Biochemist: A lone tryptophan sits near several histidines at this site on our target, a DinB family protein from the Bacteroidota/Chlorobiota group.

The target is: MNRPQPDEHAPFYKGYIETVADDVIDELETQAHAFPDFLKALPPEKADYAYAEEKWTLKELLGHIIDTERIMTYRILCISRQDPTPLPGFDENEYVKKSSYLNQDFGKLIEEFGVLRRANLYLFRSLQESELSYRGMANNCTVSVRALLFIIAGHVNHHRRIITERYL

The starting nanobody is: QLQLVESGGGLVQAGGSLRLSCTASGSSYYMGWFRQGPGKEREFVAVIRVSSGTTYYVDSVKGRFTISRDNAKNTLYLQMNSLKSEDTAVYYCAAIPDEYSLDFAYWGKGTRVTVSS

Predicted structure:
């Protein structure tokens, strides 16, 4: 799969996209197992750990990753169907704040990530080159379907790095 | 809840200049300017990464507009030079609050800029 060109996304997504290999579908498939395996290998007490006051616990961070995949996949769906409706942004902090993630079992959240990604991969694998090139408006920025696939994968890579550097 | 308050809008002749300001109630990861012209969708204008000062612009304003930030005052600026009638819009300040976030979650109420010929 060709990488998204610079005009296919807002410039601040570049850091996410750069972490992703050219075969984004293969990377998304690998993450369905590799990211859960990484999380399961963490010390169990880390599930409720935050590296500073006002930072998310690992449960909250994983919940945020799940929220983000739902939102970004909805953007892929709409844009790939050529729906011209501008799509809203979301307040990631308020979503986590209003959630029940802190009260959920970490193992269940890990399972939810894997199931969610596996379900989404049916859509992602179905996308033709013409659909990958479609552009829409999300959070007041132009974005392509191709770029959104790379952003989903890159967002997981970004947070895996944060977990390794700050939570362990 | 991060709060953003814009100021500096007004009426200006084509070829003139204006400086917009946006005061933020706290720190953020990215700050930016968007605008919405009459009958148009809101569009990206410029963004700055707070930690590095790295800037990005939409092509139509490159060389004419400069985004900058005073970190001590939590204030974002947009210096607009060589204004054209198509720059007429409501200008919005926006922020991505932290490195966890992908979206501009916080928006000001806007300040109106009118460029007369």
């Amino acid at each position: 799969m060709n990488r998204p060109q610079p005009d296919e996304h807002a410039p601040f997504y570049k850091g996410y996209i750069e972490t992703v290999a050219d075969d984004v579908i293969d990377e998304l498939e690998t993450q369905a197992h590799a990211f859960p395996d990484f999380l399961k290998a963490l010390p169990p007490e880390k599930a409720d750990y935050a590296y500073a006051e006002e930072k998310w616990t690992l449960k909250e961070l994983l919940g945020h990753i799940i929220d983000t995949e739902r939102i970004m996949t909805y953007r892929i769906l709409c844009i790939s169907r050529q729906d011209p409706t501008p799509l809203p942004g979301f307040d990631e902090n308020e979503y986590v704040k209003k959630s029940s993630y802190l009260n959920q079992d970490f193992g269940k959240l890990i399972e939810e990530f894997g199931v969610l990604r596996r379900a989404n991969l049916y859509l992602f694998r179905s996308l033709q080159e013409s659909e990958l090139s479609y552009r829409g408006m999300a959070n007041n920025c132009t974005v392509s379907v191709r770029a959104l696939l790379f952003i989903i994968a890159g967002h997981v890579n970004h947070h895996r790095r944060i977990i390794t550097e700050r939570y362990l | 809840q991060l709060q953003l308050v814009e100021s500096g809008g007004g009426l200006v002749q084509a070829g003139g200049s204006l400086r917009l300001s946006c005061t933020a109630s706290g720190s953020s990861y990215y700050m930016g300017w968007f605008r919405q012209g009459p009958g148009k969708e809101r569009e990206f204008v410029a963004v700055i990464r707070v930690s590095s000062g790295t800037t990005y612009y939409v092509d139509s304003v490159k060389g004419r507009f400069t985004i900058s930030r005073d970190n001590a005052k939590n204030t974002l600026y947009l210096q607009m030079n060589s204004l054209k009638s198509e720059d007429t819009a409501v200008y919005y300040c926006a922020a991505i609050p932290d490195e966890y976030s992908l979206d501009f979650a916080y928006w000001g109420k806007g300040t109106r800029v009118t460029v007369s010929s």

Structural biologist: Every structure and outcome here is predicted, not measured. Mutations are always in the binder, and the partners they touch belong to the target.

Biochemist: We start with Asp98Tyr + Ser101Met. Asp98 hydrogen-bonds to target Asn93, while Ser101 grazes Tyr16 and Glu92. What happens to complex formation?

Structural biologist: It is predicted to be disfavoured. Met101 rests against Glu92 and Asn93, but Tyr98 loses the hydrogen bond, and binder Glu99 and Tyr100 lose bonds too. The added packing probably cannot compensate.

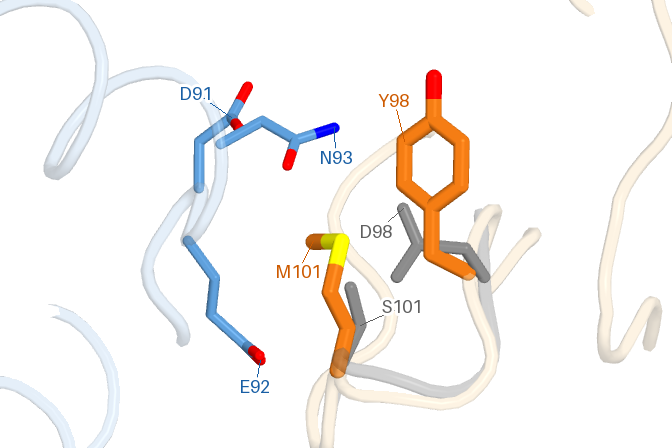
Ser101Met and Asp98Tyr, old side chains gray and new orange, with target Asp91, Glu92 and Asn93 in blue. Only one of the repeated predictions is pictured each time, with dashes for its possible hydrogen bonds; only those that persist from model to model count as bonds in the text.

Biochemist: How does Pro97Ile + Tyr100Phe + Phe104Tyr change binding? Pro97 skims target Asn93, Tyr100 hydrogen-bonds to Tyr51 and Tyr167, and Phe104 touches Phe12.

Structural biologist: It sharply erodes predicted binding, leaving no reliable complex. Losing Tyr100's hydroxyl may matter, but the mutations cannot be separated.

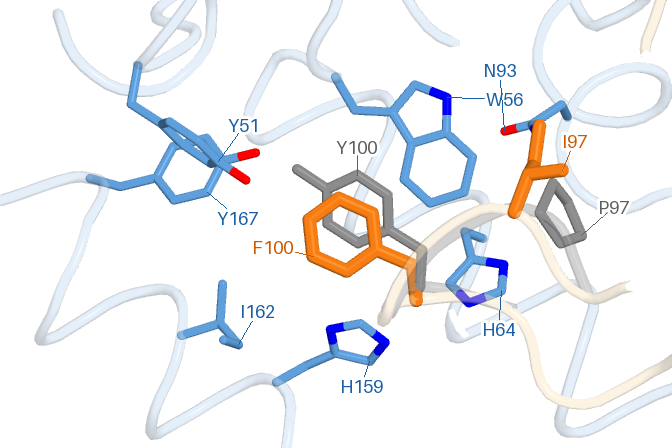
Tyr100Phe and Pro97Ile, with target Tyr51, Trp56, Asn93 and Tyr167.

Biochemist: Does Tyr30Leu + Asp103Ile + Tyr106His hurt? Tyr30 touches target Phe12, Asp103 salt-bridges Arg75, and Tyr106 hydrogen-bonds to Asp91.

Structural biologist: Yes, predicted binding suffers badly, and the binder's placement becomes uncertain. Isoleucine cannot form that salt bridge, one possible cause.

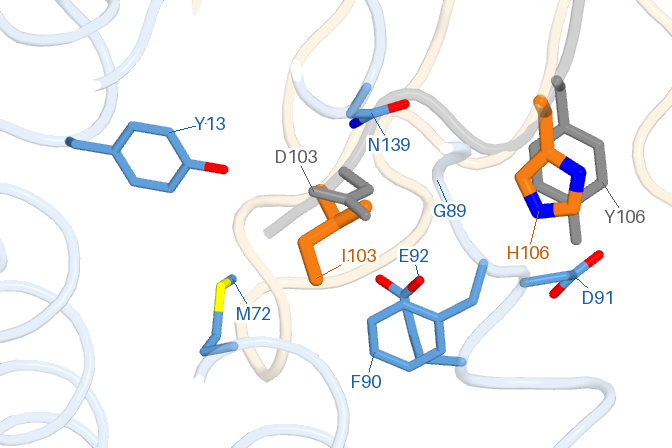
Asp103Ile and Tyr106His, with target Tyr13, Phe90 and Asp91.

Biochemist: Does Tyr30Asp + Ser101Asp + Leu102His make the binder less effective? Tyr30 meets target Phe12, Ser101 grazes Glu92, and Leu102 nestles among Tyr13, Tyr16, Met72, Ile151 and His155.

Structural biologist: Yes, far less in the prediction, with no dependable structure. Histidine may suit that largely hydrophobic pocket poorly, and Asp101 may repel Glu92.

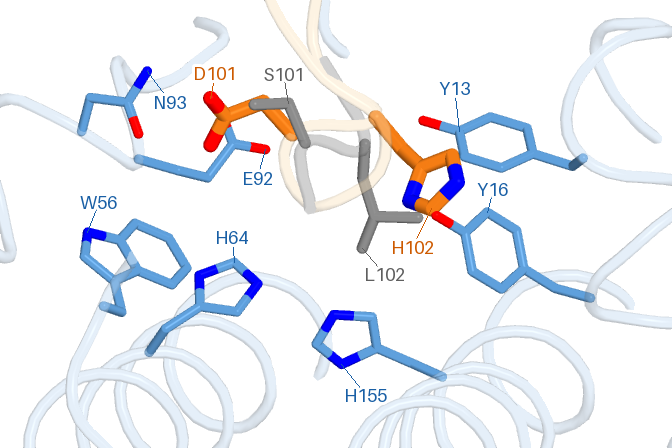
Leu102His and Ser101Asp laid onto the earlier pose, with target Tyr13, Tyr16 and Glu92.

Biochemist: Any benefit from Tyr100Asp + Asp103Glu? Tyr100 lies against target Trp56, Leu61 and His159, while Asp103 engages Tyr13 and Arg75.

Structural biologist: Yes, a large predicted benefit, making this the working design. Asp100 still touches Trp56 and gains a backbone hydrogen bond with His159. Glu103 keeps Tyr13 and Arg75 and adds a hydrogen bond to Asn139, perhaps through its longer reach. Binder Ser101 now bonds to Tyr16 and Glu92. Either mutation could be responsible.

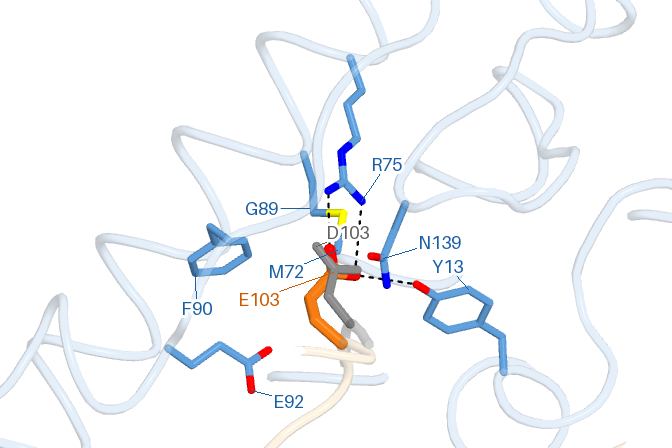
Asp103Glu, with target Tyr13, Arg75 and Asn139.

Biochemist: In the Ser101Ala + Leu102Pro round, Ser101 starts with those bonds and Leu102 fills its pocket. What is the forecast?

Structural biologist: Complex formation is predicted to be strongly disfavoured. Ala101 loses the bonds, and Pro102 touches only Tyr16 and Glu92, probably leaving the pocket underfilled.

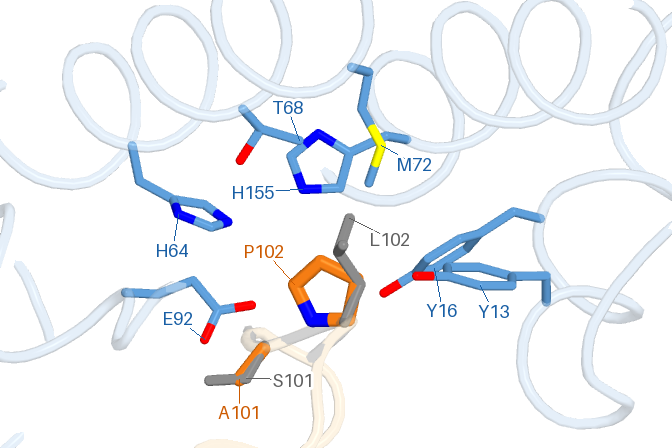
Leu102Pro and Ser101Ala, with target Tyr13, Tyr16, Met72 and Glu92.

Biochemist: What does Tyr56Phe + Asp100Pro do? Binder Tyr56 leans on target Pro11, and Asp100 on target Trp56 and His159.

Structural biologist: It greatly weakens modelled binding. That packing survives, though Pro100 lacks the His159 bond and binder Glu99 leaves Ile162. These small changes hardly explain the drop; proline may strain the loop.

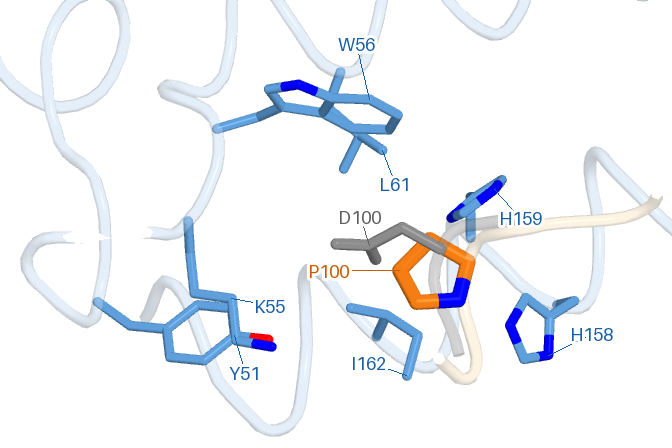
Asp100Pro, with target Trp56, His159 and Ile162.

Biochemist: Does Ser28Ala + Tyr30Phe + Leu102Pro hurt? Ser28 has no lasting partner, Tyr30 touches target Phe12, and Leu102 occupies the pocket.

Structural biologist: Yes, predicted binding falls steeply. Ala28 stays free and Phe30 keeps Phe12, but Pro102 loses Thr68 and Met72, again suggesting poor pocket filling.

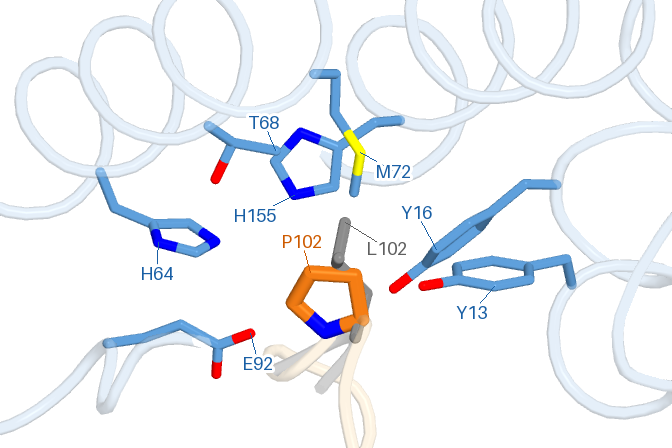
Leu102Pro, with target Tyr16, Thr68, Met72 and His155.

Biochemist: Is the binder less effective with Tyr29Thr + Asp100Thr? Tyr29 brushes target His158, and Asp100 contacts Trp56 and His159.

Structural biologist: Yes, it is predicted to be less effective. Thr29 makes no steady contact. Thr100 keeps the packing, but binder Ser101 loses its Glu92 bond. Threonine's branching might disturb the loop.

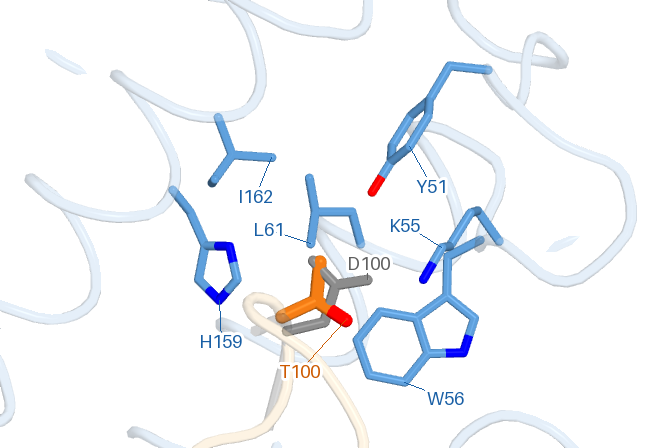
Asp100Thr, with target Tyr51, Trp56 and His159.

Biochemist: Any gain from Thr54Ile + Asp100Asn + Ser101Asn? Thr54 has no steady partner, Asp100 sits against target Trp56, and Ser101 bonds to Tyr16 and Glu92.

Structural biologist: Yes, a predicted gain, and all three join the working design. Ile54 stays free, Asn100 hydrogen-bonds to Tyr51, Asn101 adds Asn93, and binder Asp98 salt-bridges Lys55. This polar network plausibly outweighs some packing lost elsewhere.

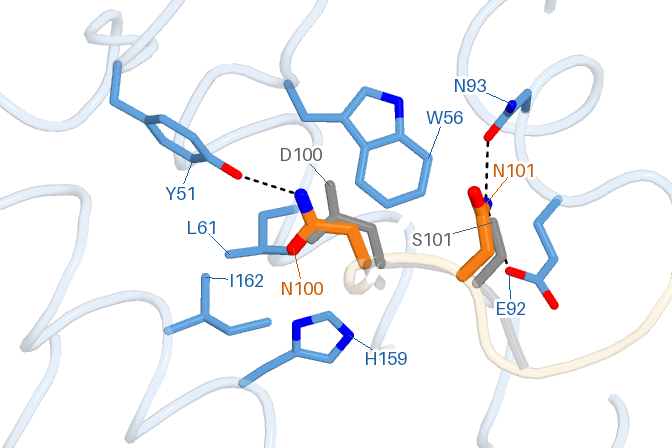
Asp100Asn and Ser101Asn, with target Tyr51, Glu92 and Asn93.

Biochemist: How does the complex fare with Asn100Ser + Phe104Met? Asn100 contacts target Tyr51, Trp56 and His159; Phe104 contacts Phe12 and Asn139.

Structural biologist: Its formation is predicted to be favoured, so both are kept. Ser100 trades the Tyr51 bond for a backbone bond with His159, Met104 retains both partners, and binder Val47 reaches Pro11. The contacts don't reveal which mutation helps.

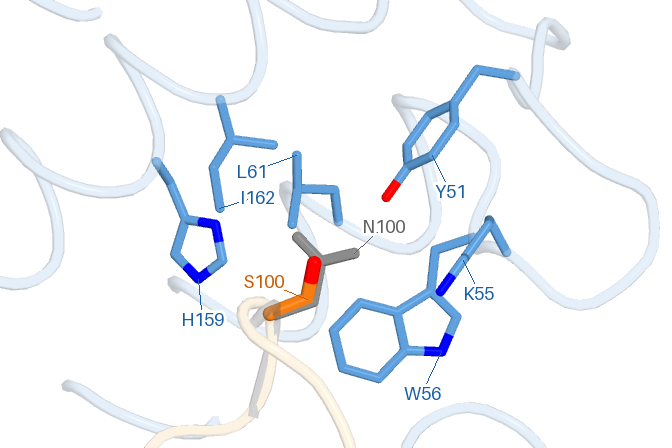
Asn100Ser, with target Tyr51, Trp56 and His159.

Biochemist: How does Tyr30Leu + Tyr56Asp + Ile96Leu alter binding? Tyr30 and Ile96 press on target Phe12, and Tyr56 on Pro11.

Structural biologist: It severely erodes computed binding. Both leucines merely graze Phe12, and Asp56 lets go of Pro11. Losing hydrophobic cover there is the likely cost.

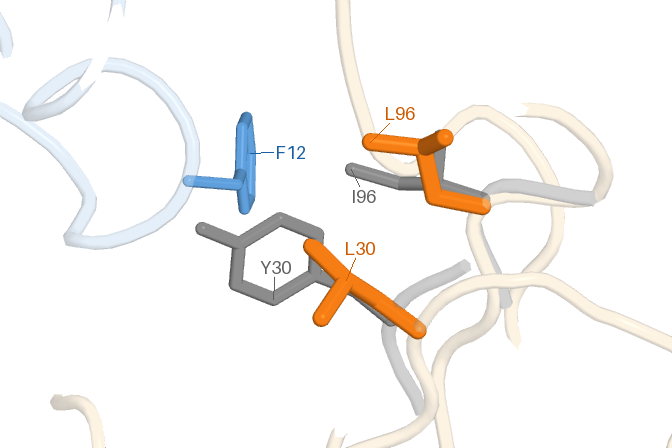
Tyr30Leu and Ile96Leu, with target Phe12.

Biochemist: Does Tyr30Met + Ile96Leu hurt? It replaces the same partners of target Phe12 while leaving binder Tyr56 alone.

Structural biologist: Yes, the predicted damage is large. Met30 touches Phe12, but Leu96 has no steady contact, suggesting that shape matters as well as hydrophobicity.

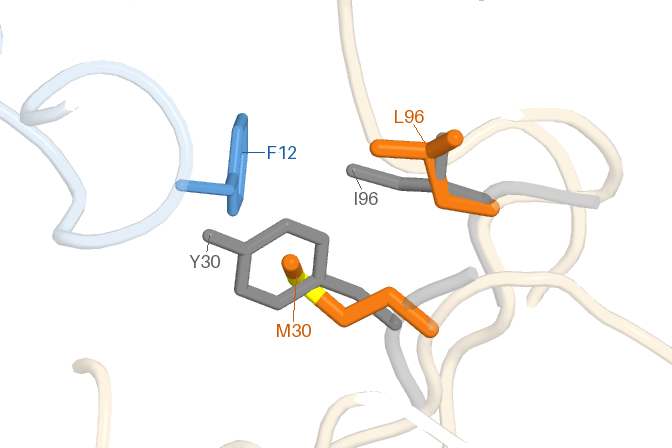
Tyr30Met and Ile96Leu, with target Phe12.

Biochemist: Does Tyr30Phe + Leu102Pro make this working design less effective? Tyr30 meets target Phe12; Leu102 meets Tyr13, Tyr16, Met72 and His155.

Structural biologist: Yes, much less, as modelled. Phe30 holds its contact, but Pro102 loses Tyr13, Met72 and His155, and binder Asn101 loses its Tyr16 bond. Proline is the likelier cause.

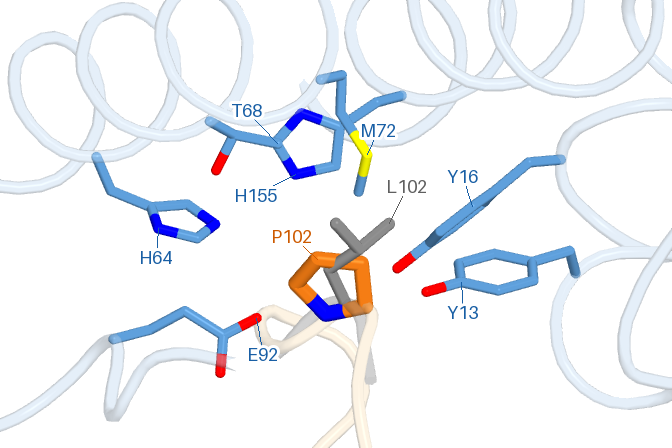
Leu102Pro, with target Tyr13, Tyr16, Met72 and His155.

Biochemist: Any benefit from Leu102Arg + Tyr106Arg? Leu102 sits in that pocket, and Tyr106 now hydrogen-bonds to target Asn93.

Structural biologist: None. It is a major predicted liability, with no trustworthy complex to inspect. Burying a charge in the pocket is probably costly.

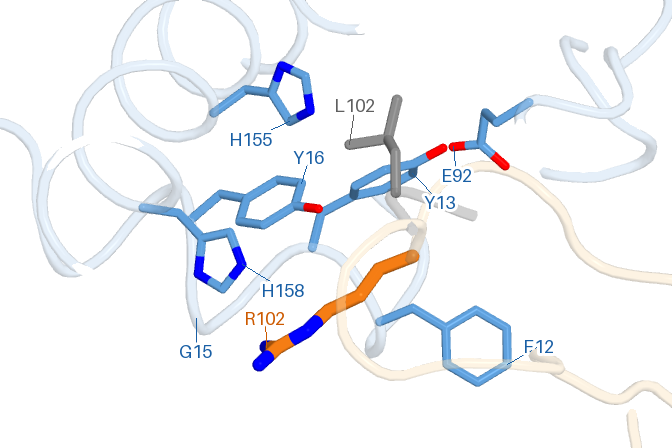
Leu102Arg, with target Tyr13, Tyr16 and His155.

Biochemist: What do you expect from Ser100Asn + Asn101Pro + Leu102Asp? Ser100 touches target Trp56, Asn101 bonds to Tyr16, Glu92 and Asn93, and Leu102 fills the pocket.

Structural biologist: Complex formation is predicted to be heavily disfavoured, and no convincing arrangement emerges. Proline lacks asparagine's polar side chain, and aspartate presumably resists burial.

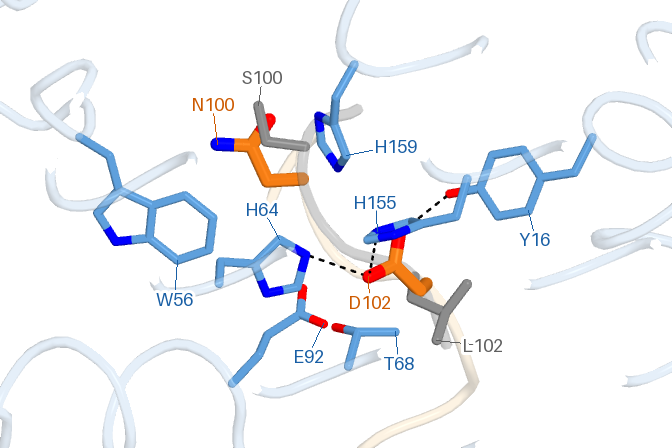
Leu102Asp and Ser100Asn, with target Tyr16, Trp56 and His155.

Biochemist: Which design comes out best?

Structural biologist: The working design from round eleven, predicted to bind far better than the start. It carries Thr54Ile + Tyr100Ser + Ser101Asn + Asp103Glu + Phe104Met.

Its sequence is: QLQLVESGGGLVQAGGSLRLSCTASGSSYYMGWFRQGPGKEREFVAVIRVSSGITYYVDSVKGRFTISRDNAKNTLYLQMNSLKSEDTAVYYCAAIPDESNLEMAYWGKGTRVTVSS

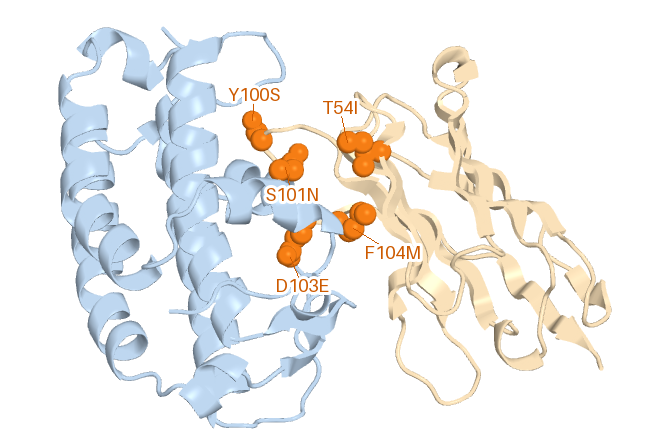
The final complex, target pale blue and binder pale orange, with side chains that differ from the start as orange spheres.

Biochemist: So what does this target want?

Structural biologist: The predictions favour a binder loop with Leu102 in the hydrophobic pocket and polar neighbours around it. That means a small polar residue such as serine at 100, beside target Trp56; asparagine at 101, bonding to target Glu92 and Asn93; and glutamate at 103, pairing with target Arg75. They also favour covering target Phe12 with binder Tyr30, Ile96 and Met104, and target Pro11 with binder Tyr56.

They disfavour proline at binder positions 100 to 102, threonine at 100, polar or charged residues at 102, and loosened packing around target Phe12. Because every round combines mutations, each single-position preference remains an inference.